A methionine on a helix near the C terminus is the landmark of this site on thioredoxin from a Bacteroidota bacterium. Beside it lie strands bearing a tyrosine and arginines, and beyond them an acidic patch. The design is a helical minibinder of 91 residues. All structures and binding outcomes here are computed predictions, not measurements.

Target sequence: MTKNMEMEKELLATVNDYQDLIEKEDAVLIYFYNDNCAPCLSLRPKVIDLIDGQFPKIKMVLSDSLAQPEVTAHFGAFSNPTLILFFGGREYRRESKYISIPQLAQTIERPYTMLFSN

Starting binder: SSAIRRQKRFFRIMLKLFRNLLRQGDSDETREFFDEMTELFEEAYEEMKEIIEEEEEEEEDEEELEELEELFEEVIELVRKLEEELRRRAQ

Computed backbone of the complex, before any changes:
């Protein structure tokens, strides 16, 4: 049984699961969406393509903002879509609603390059 | 403690960032990014002060606290070097 889609990212279960990931990985992006948010669904594959194509060392995970209300509340992700970028366990940026892929790429590029280049 | 370990990890990230920034040429983008990262570092420093107070009261994880303080001093030294370098280039 294979339900793993190459273009999909993991959903975690609990606030602690998301927090453990943030604390473990050098760079994390959480993408908040729900099935009633058409803009979220349209944007999601574009964010995935950006991360996988240009920023592959960022660990990207998903959160369903309606199915996981405790996660939504913990991160204050009350607008949809919301994405939150963490470096070294600390929030660096968040974007909500009208997210530009080119602008997101610019936001990520500088800390990403500084963190992962040698 | 997990709070100490999280803070140590963040300071190691900051060391990487500031070391790489020191190698970069002087530019408006470099100065802007330095200011941005310094602001994040200052926020982490305030959190570190709270961690130190808690650990001293509970006498917990003395070795890890010492390592945290050493990492902080390394970051502070890099920030000072970057400030001096950017000031020198502006003259």
């Amino acid at each position: 049984m294979t339900k793993n889609m190459e273009m999909e990212k993991e959903l975690l279960a609990t606030v602690n699961d998301y927090q453990d990931l943030i604390e473990k990985e050098d760079a994390v992006l959480i993408y908040f969406y729900n099935d009633n948010c058409a803009p979220c669904l349209s944007l999601r594959p574009k964010v995935i393509d950006l991360i996988d194509g240009q920023f592959p060392k960022i660990k990207m995970v998903l959160s369903d903002s309606l199915a996981q209300p405790e996660v939504t509340a913990h991160f204050g992700a009350f607008s949809n879509p919301t994405l939150i970028l963490f470096f070294g366990g600390r929030e660096y940026r968040r974007e909500s609603k009208y997210i530009s892929i080119p602008q997101l790429a610019q936001t990520i590029e500088r800390p990403y390059t500084m963190l992962f280049s040698n | 403690s997990s709070a100490i370990r999280r803070q140590k990890r963040f300071f190691r990230i900051m060391l990487k960032l500031f070391r790489n920034l020191l190698r970069q040429g002087d530019s408006d983008e470099t100065r802007e990014f330095f200011d941005e990262m310094t602001e994040l570092f200052e926020e982490a420093y305030e959190e570190m002060k709270e961690i130190i107070e808690e650990e001293e009261e509970e006498e917990e994880d003395e070795e890890e606290l010492e390592e945290l303080e050493e990492l902080f001093e390394e970051v502070i030294e890099l920030v000072r070097k970057l400030e001096e370098e950017l000031r020198r280039r502006a003259q």

The binder's first helix runs from the target's Glu23 and Asp26, past the Gly88 loop, to that methionine, Met114. Its second helix faces target Arg110, Tyr92 and Arg90. Each round edits the best design so far, called the reference, and is compared with it.

## Round 1: K16E/F33E

Binder Lys16 rests against target Leu115, and binder Phe33 against target Arg110, Pro111 and Met114. Both become glutamate. Against the reference, K16E/F33E is predicted to bind far more weakly and is dropped. No reliable pose emerges. Placing carboxylates on largely nonpolar surface is probably costly, though the two edits cannot be separated.

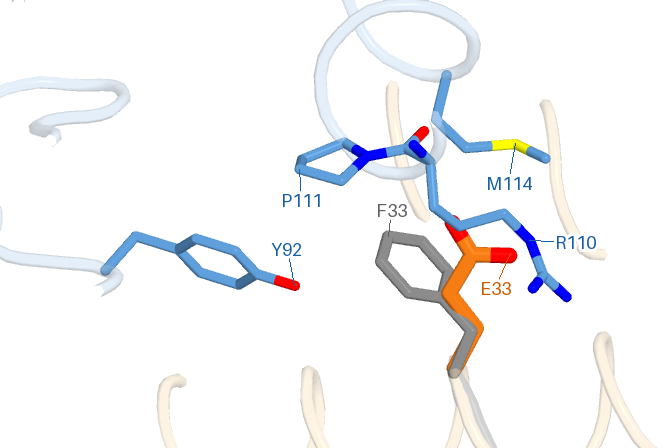
F33E laid onto the earlier design's pose, with the old side chain gray, the new one orange, and target Tyr92, Arg110, Pro111 and Met114 blue. In every panel, a dashed line is a polar contact in that particular model; the text goes by what most predictions agree on, which may be fewer bonds.

## Round 2: R9K/F10H

In the first helix, binder Arg9 forms a salt bridge with target Asp26 and hydrogen bonds to the backbone of Lys24 and Glu25. Binder Phe10 covers target Gly88 and Arg90. With R9K/F10H, predicted binding appears greatly diminished, so the reference stays. The binder cannot be placed with confidence. Lysine keeps the charge without the guanidinium group, and histidine is smaller and more polar than phenylalanine; either change could matter.

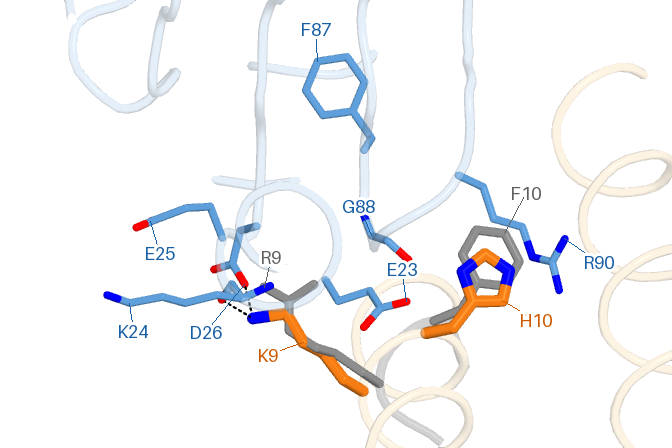
R9K/F10H with target Glu23 through Asp26, Phe87, Gly88 and Arg90.

## Round 3: M37S

Binder Met37, in the second helix, lies against target Tyr92. Computed affinity after M37S stands far below that of the reference, and the edit is discarded. The pose becomes uncertain. Serine is probably too short and polar to replace methionine against the aromatic ring.

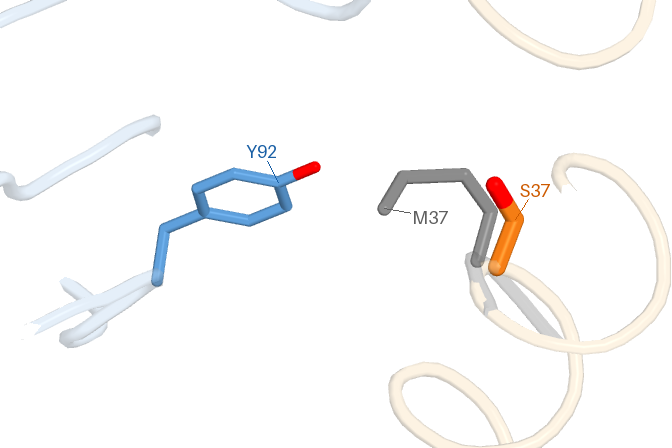
M37S beside target Tyr92.

## Round 4: Q7R/E36D

Binder Gln7 only grazes target Arg90, whereas binder Glu36 hydrogen bonds to target Tyr92 and pairs with Arg93. The prediction for Q7R/E36D is a setback, and neither edit is kept. There is no dependable pose to inspect. Aspartate may be too short to reach glutamate's partners, but the new arginine near target Arg90 could also be unfavorable.

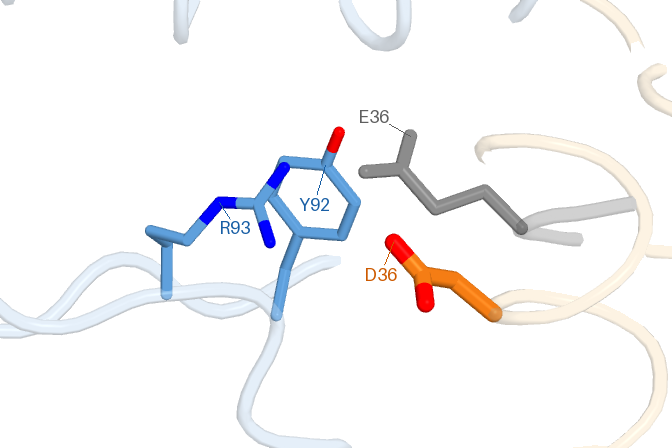
E36D with target Tyr92 and Arg93.

## Round 5: A44G

Binder Ala44, in the second helix, makes marginal contact with target Arg90. The modelled outcome of A44G is essentially no change, and alanine stays. Glycine remains marginal, while binder Leu40 now settles against Arg90. The methyl group seems to contribute little in this design.

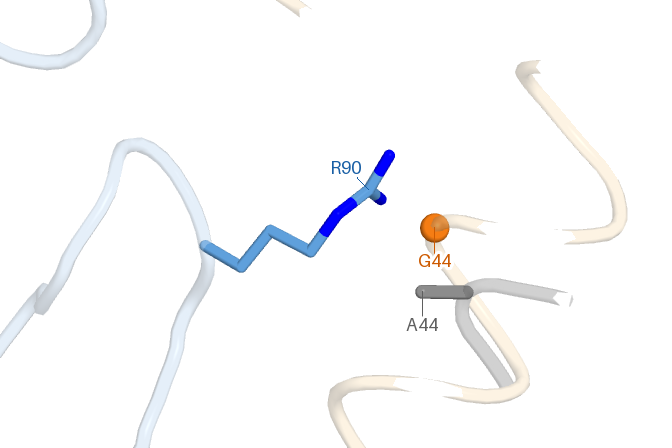
A44G near target Arg90.

## Round 6: F33W/M37L

Binder Phe33 meets target Arg110, Pro111 and Met114, and one turn along, binder Met37 meets target Tyr92. The F33W/M37L variant looks like a far worse binder than the reference in the prediction and is set aside. It has no well-defined placement. Both replacements are hydrophobic, which suggests that shape matters at one or both positions.

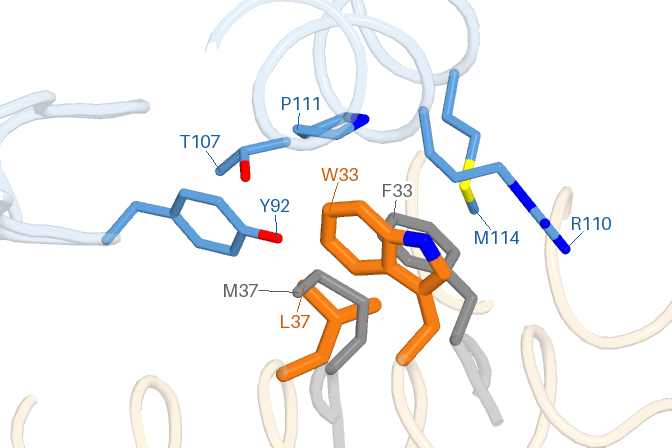
F33W/M37L with target Tyr92, Thr107, Arg110, Pro111 and Met114.

## Round 7: I13V/T30N

Binder Ile13 sits among target Asp26, Gly88 and Leu115, while Thr30, in the loop between the binder's first two helices, brushes target Arg110. Compared with the reference, I13V/T30N is predicted to bind more strongly, and both edits are carried forward. Val13 keeps Gly88 and Leu115 but leaves Asp26, and Asn30 hydrogen bonds to Arg110. The gain could come from that bond, an easier fit for the smaller valine, or both.

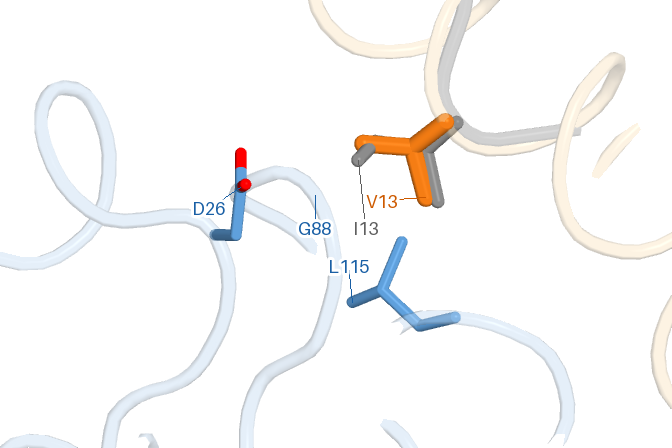
I13V among target Asp26, Gly88 and Leu115.

## Round 8: L40F

Binder Leu40, in the second helix, scarcely reaches the target strand carrying Arg90, Glu91 and Tyr92. In the presence of L40F, modelled binding appears enhanced, and the variant becomes the reference. Phe40 lies against all of those residues, and binder Glu36 adds packing against Tyr92. The larger, flat ring probably fills space that leucine leaves open.

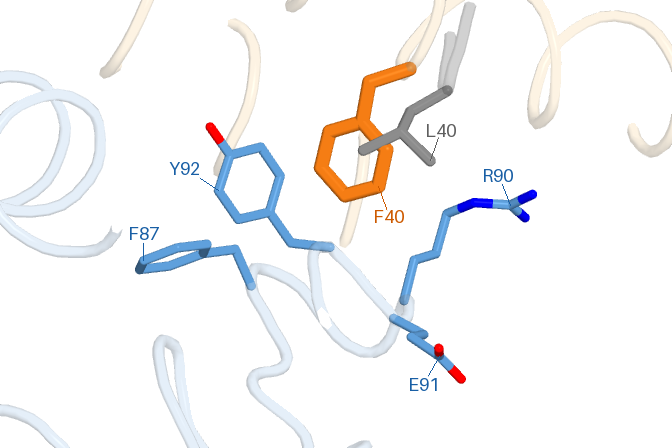
L40F with target Phe87, Arg90, Glu91 and Tyr92.

## Round 9: E47K

Binder Glu47, further along the second helix, forms a salt bridge with target Arg90. Predicted affinity after E47K falls below that of the reference, so glutamate is retained. Lys47 hardly contacts Arg90. The likely cost is the lost ion pair, perhaps compounded by repulsion between positive charges.

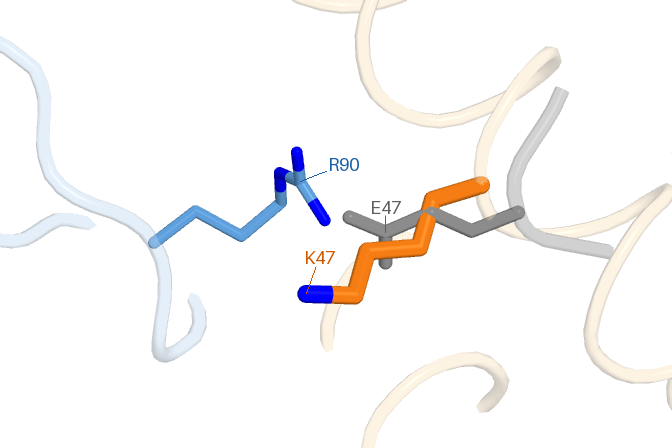
E47K beside target Arg90.

## Round 10: R6A

Binder Arg6, early in the first helix, leans on target Glu23 and forms a salt bridge with it. In summary, R6A is computed to be roughly neutral, and it is not adopted. Ala6 has no persistent target contact. This peripheral ion pair may gain little over interaction with water.

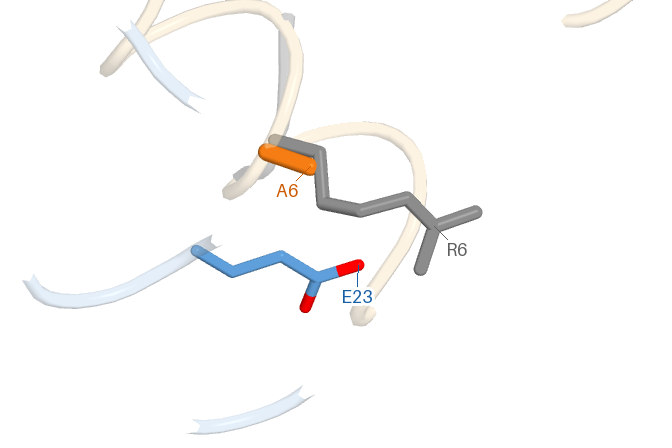
R6A near target Glu23.

## Round 11: F10D/F33V

These edits replace binder Phe10, over target Gly88 and Arg90, and binder Phe33, against target Arg110, Pro111 and Met114. The predicted outcome of F10D/F33V is a large loss of engagement, and the reference stands. No trustworthy pose results. Aspartate might seem a partner for Arg90, but the pair of edits removes broad nonpolar faces from both helices, which probably outweighs any attraction.

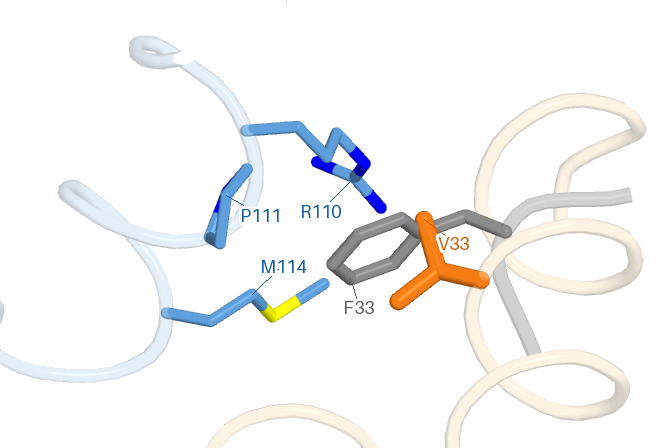
F33V with target Arg110, Pro111 and Met114.

## Round 12: L17A/E36M

Binder Leu17 touches target Met114. Binder Glu36 lies against target Tyr92, hydrogen bonds to it and pairs with Arg93. As modelled, L17A/E36M looks like a much poorer binder than the reference and is rejected. Its placement is unresolved. Alanine presumably falls short of Met114, and methionine cannot reproduce the carboxylate's polar bonds, but each edit's share is unknown.

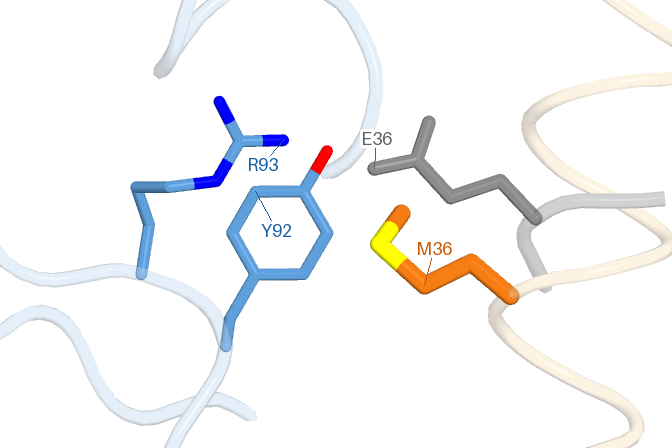
E36M with target Tyr92 and Arg93.

## Round 13: F10I/F40L

Binder Phe10 covers target Gly88 and Arg90, and binder Phe40 spans target Arg90 through Tyr92. Relative to the reference, F10I/F40L has far weaker predicted binding and is dropped. The complex cannot be modelled confidently. F40L undoes the gain of round 8, but the earlier design with Leu40 does hold a pose, which points to F10I as a further cost. Branched isoleucine may fit poorly where a ring can lie over glycine.

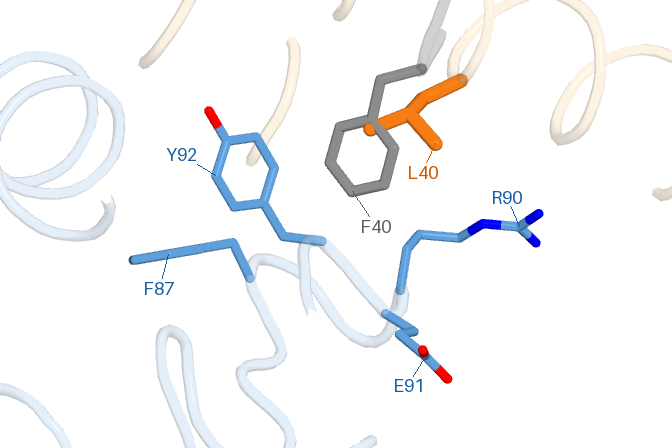
F40L with target Phe87, Arg90, Glu91 and Tyr92.

## Round 14: F40E/A44W

Binder Phe40 rests on target Arg90, Glu91 and Tyr92, and in this reference binder Ala44 also sits against Arg90. With F40E/A44W, computed binding appears sharply diminished, and neither edit survives. No convincing pose is found. Losing the ring at position 40 is a plausible cause, although tryptophan could also crowd Arg90.

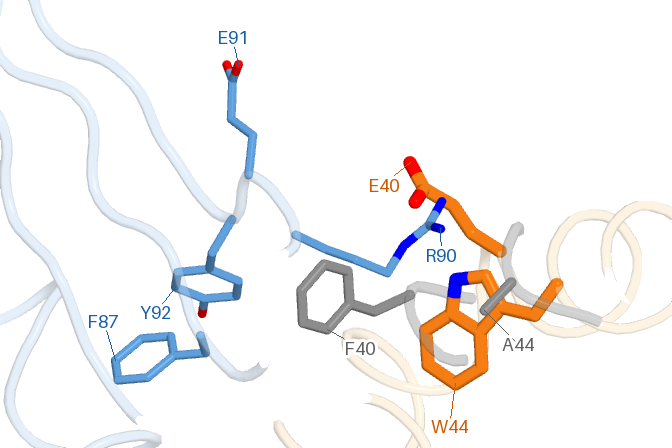
F40E/A44W laid onto the earlier design's pose, with target Phe87, Arg90, Glu91 and Tyr92.

## Round 15: R9L

Binder Arg9 lies against target Asp26, forms a salt bridge with it and hydrogen bonds to the Lys24 backbone. Expected affinity after R9L stands above that of the reference, and the edit is carried forward. Leu9 nestles against target Glu23 and Gly88, and binder Val13 now reaches Asp26. Even beside acidic residues, nonpolar packing may be worth more than polar bonds that must compete with water and restrain a long, flexible side chain.

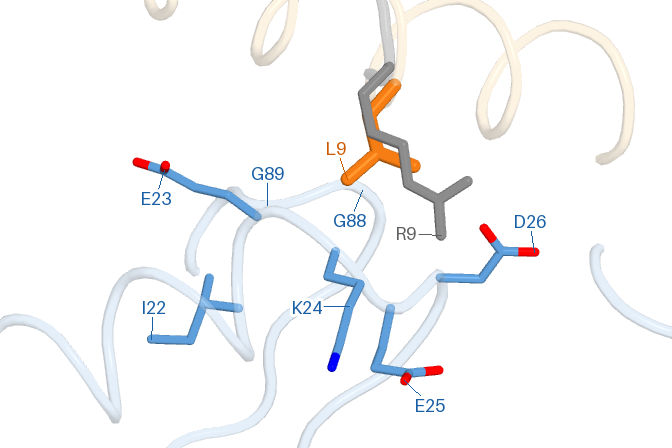
R9L with target Ile22 through Asp26, Gly88 and Gly89.

## Round 16: F33W

Binder Phe33, against target Arg110, Pro111 and Met114, now becomes tryptophan with no accompanying edit. The prediction for F33W is a major setback, so phenylalanine stays. Trp33 keeps Arg110 and Pro111 but trades Met114 for Tyr92, and binder Phe40 loses target Glu91. The larger ring apparently sits differently and disturbs nearby packing. This could also account for round 6, leaving the effect of M37L unknown.

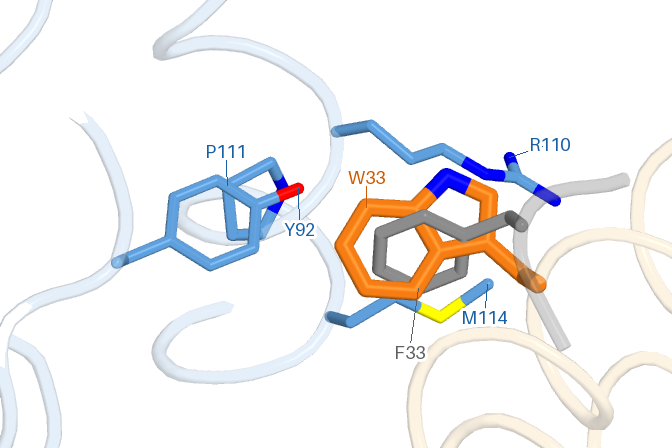
F33W with target Tyr92, Arg110, Pro111 and Met114.

## Round 17: L17I/Q24L

Binder Leu17 and Gln24, both in the first helix, contact target Met114. The computed outcome of L17I/Q24L is improved engagement, and the variant becomes the reference. Ile17 reaches both Met114 and Leu115, while Leu24 merely skims target Ser117. Binder Val13 and Phe40 gain target Phe87, and binder Ala44 eases off target Arg90. The contacts suggest better seating of the nonpolar center, though neither edit can be credited alone.

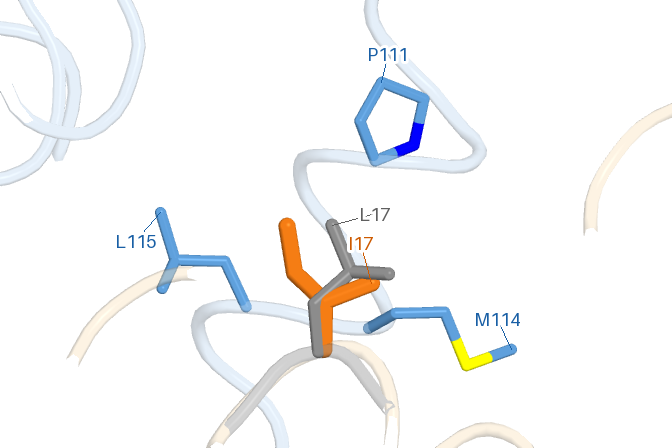
L17I with target Pro111, Met114 and Leu115.

## Round 18: D28E

Binder Asp28 lies in the loop and has no lasting contact with the target. The D28E variant is predicted to be neither a better nor a worse binder, and the reference is unchanged. Glu28 is similarly uninvolved, as seems reasonable for an edit that preserves charge away from the interface.

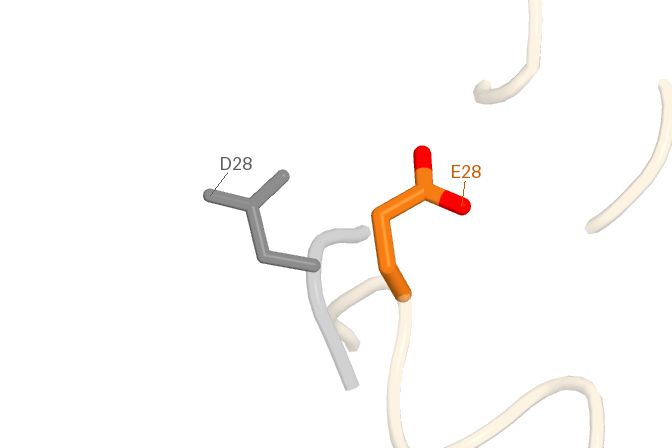
D28E, with no target residue close enough to be drawn.

## Round 19: F33Q/A44W

Binder Phe33 sits against target Arg110, Pro111 and Met114, while binder Ala44 just brushes target Arg90. Versus the reference, F33Q/A44W has far weaker modelled binding and is discarded. Gln33 retains only Arg110. Trp44 rests on Arg90, and binder Leu24 and Met37 gain target Met114 and Pro111, respectively. These additions probably cannot make up for the lost phenyl ring, although A44W is never tested alone.

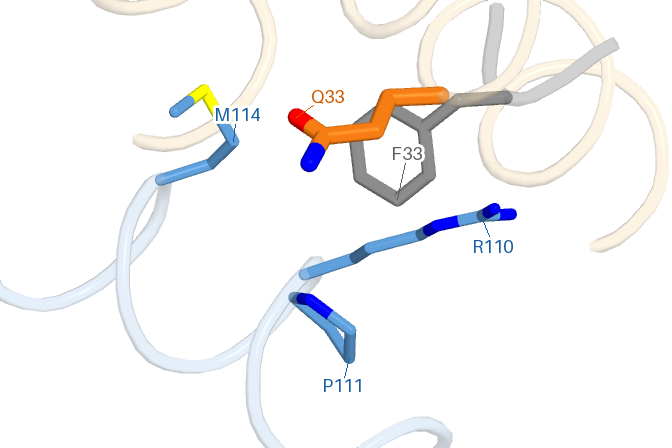
F33Q with target Arg110, Pro111 and Met114.

## The resulting design

The best design is that of round 17, carrying R9L/I13V/L17I/Q24L/T30N/L40F. It is predicted to bind far better than the start, and its interface is modelled with confidence.

Final binder: SSAIRRQKLFFRVMLKIFRNLLRLGDSDENREFFDEMTEFFEEAYEEMKEIIEEEEEEEEDEEELEELEELFEEVIELVRKLEEELRRRAQ

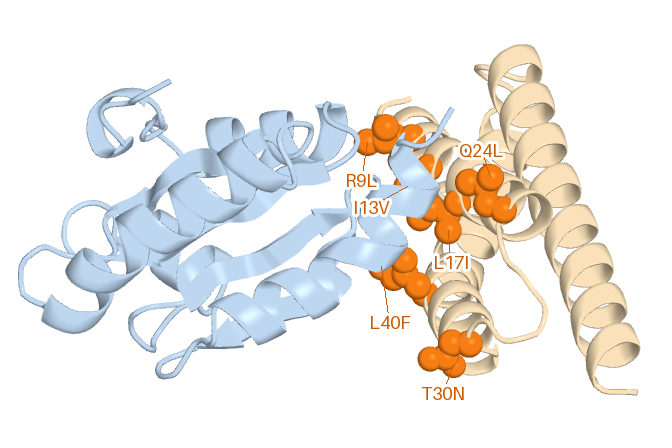
The whole final complex, with the target pale blue, the binder pale orange and the side chains that differ from the start as orange spheres.

## What this target wants

The predictions favor a closely fitted nonpolar center built on phenylalanines: binder Phe33 against target Arg110, Pro111 and Met114, binder Phe40 across target Phe87 and Arg90 through Tyr92, and binder Phe10 over target Gly88 and Arg90. Binder Met37 adds a long nonpolar side chain against target Tyr92. Single edits support positions 33, 37 and 40, while the evidence for position 10 comes from paired edits. Along the binder's first helix, leucine is favored over arginine at position 9, and Val13 and Ile17, each introduced with another edit, cover the target surface from Gly88 across to Met114 and Leu115.

Around that center, the predictions favor binder glutamates facing target arginines: Glu47 with Arg90 and, less certainly, Glu36 with Arg93 and the adjacent Tyr92. Binder Asn20 hydrogen bonds to the target backbone at Met114 and Ser117 but is untested. The bond from binder Asn30 to target Arg110 is absent from the final interface, where binder Glu29 pairs with that arginine. Binder positions 6, 28 and 44 tolerate R6A, D28E and A44G.

The models argue against enlarging the binder's ring at position 33, shrinking Met37 to a small polar residue, or reversing the charge at position 47. Every variant that replaces Phe10, Phe33 or Phe40 is predicted to bind far worse, even when the replacement is hydrophobic, so those rings are the first things to preserve.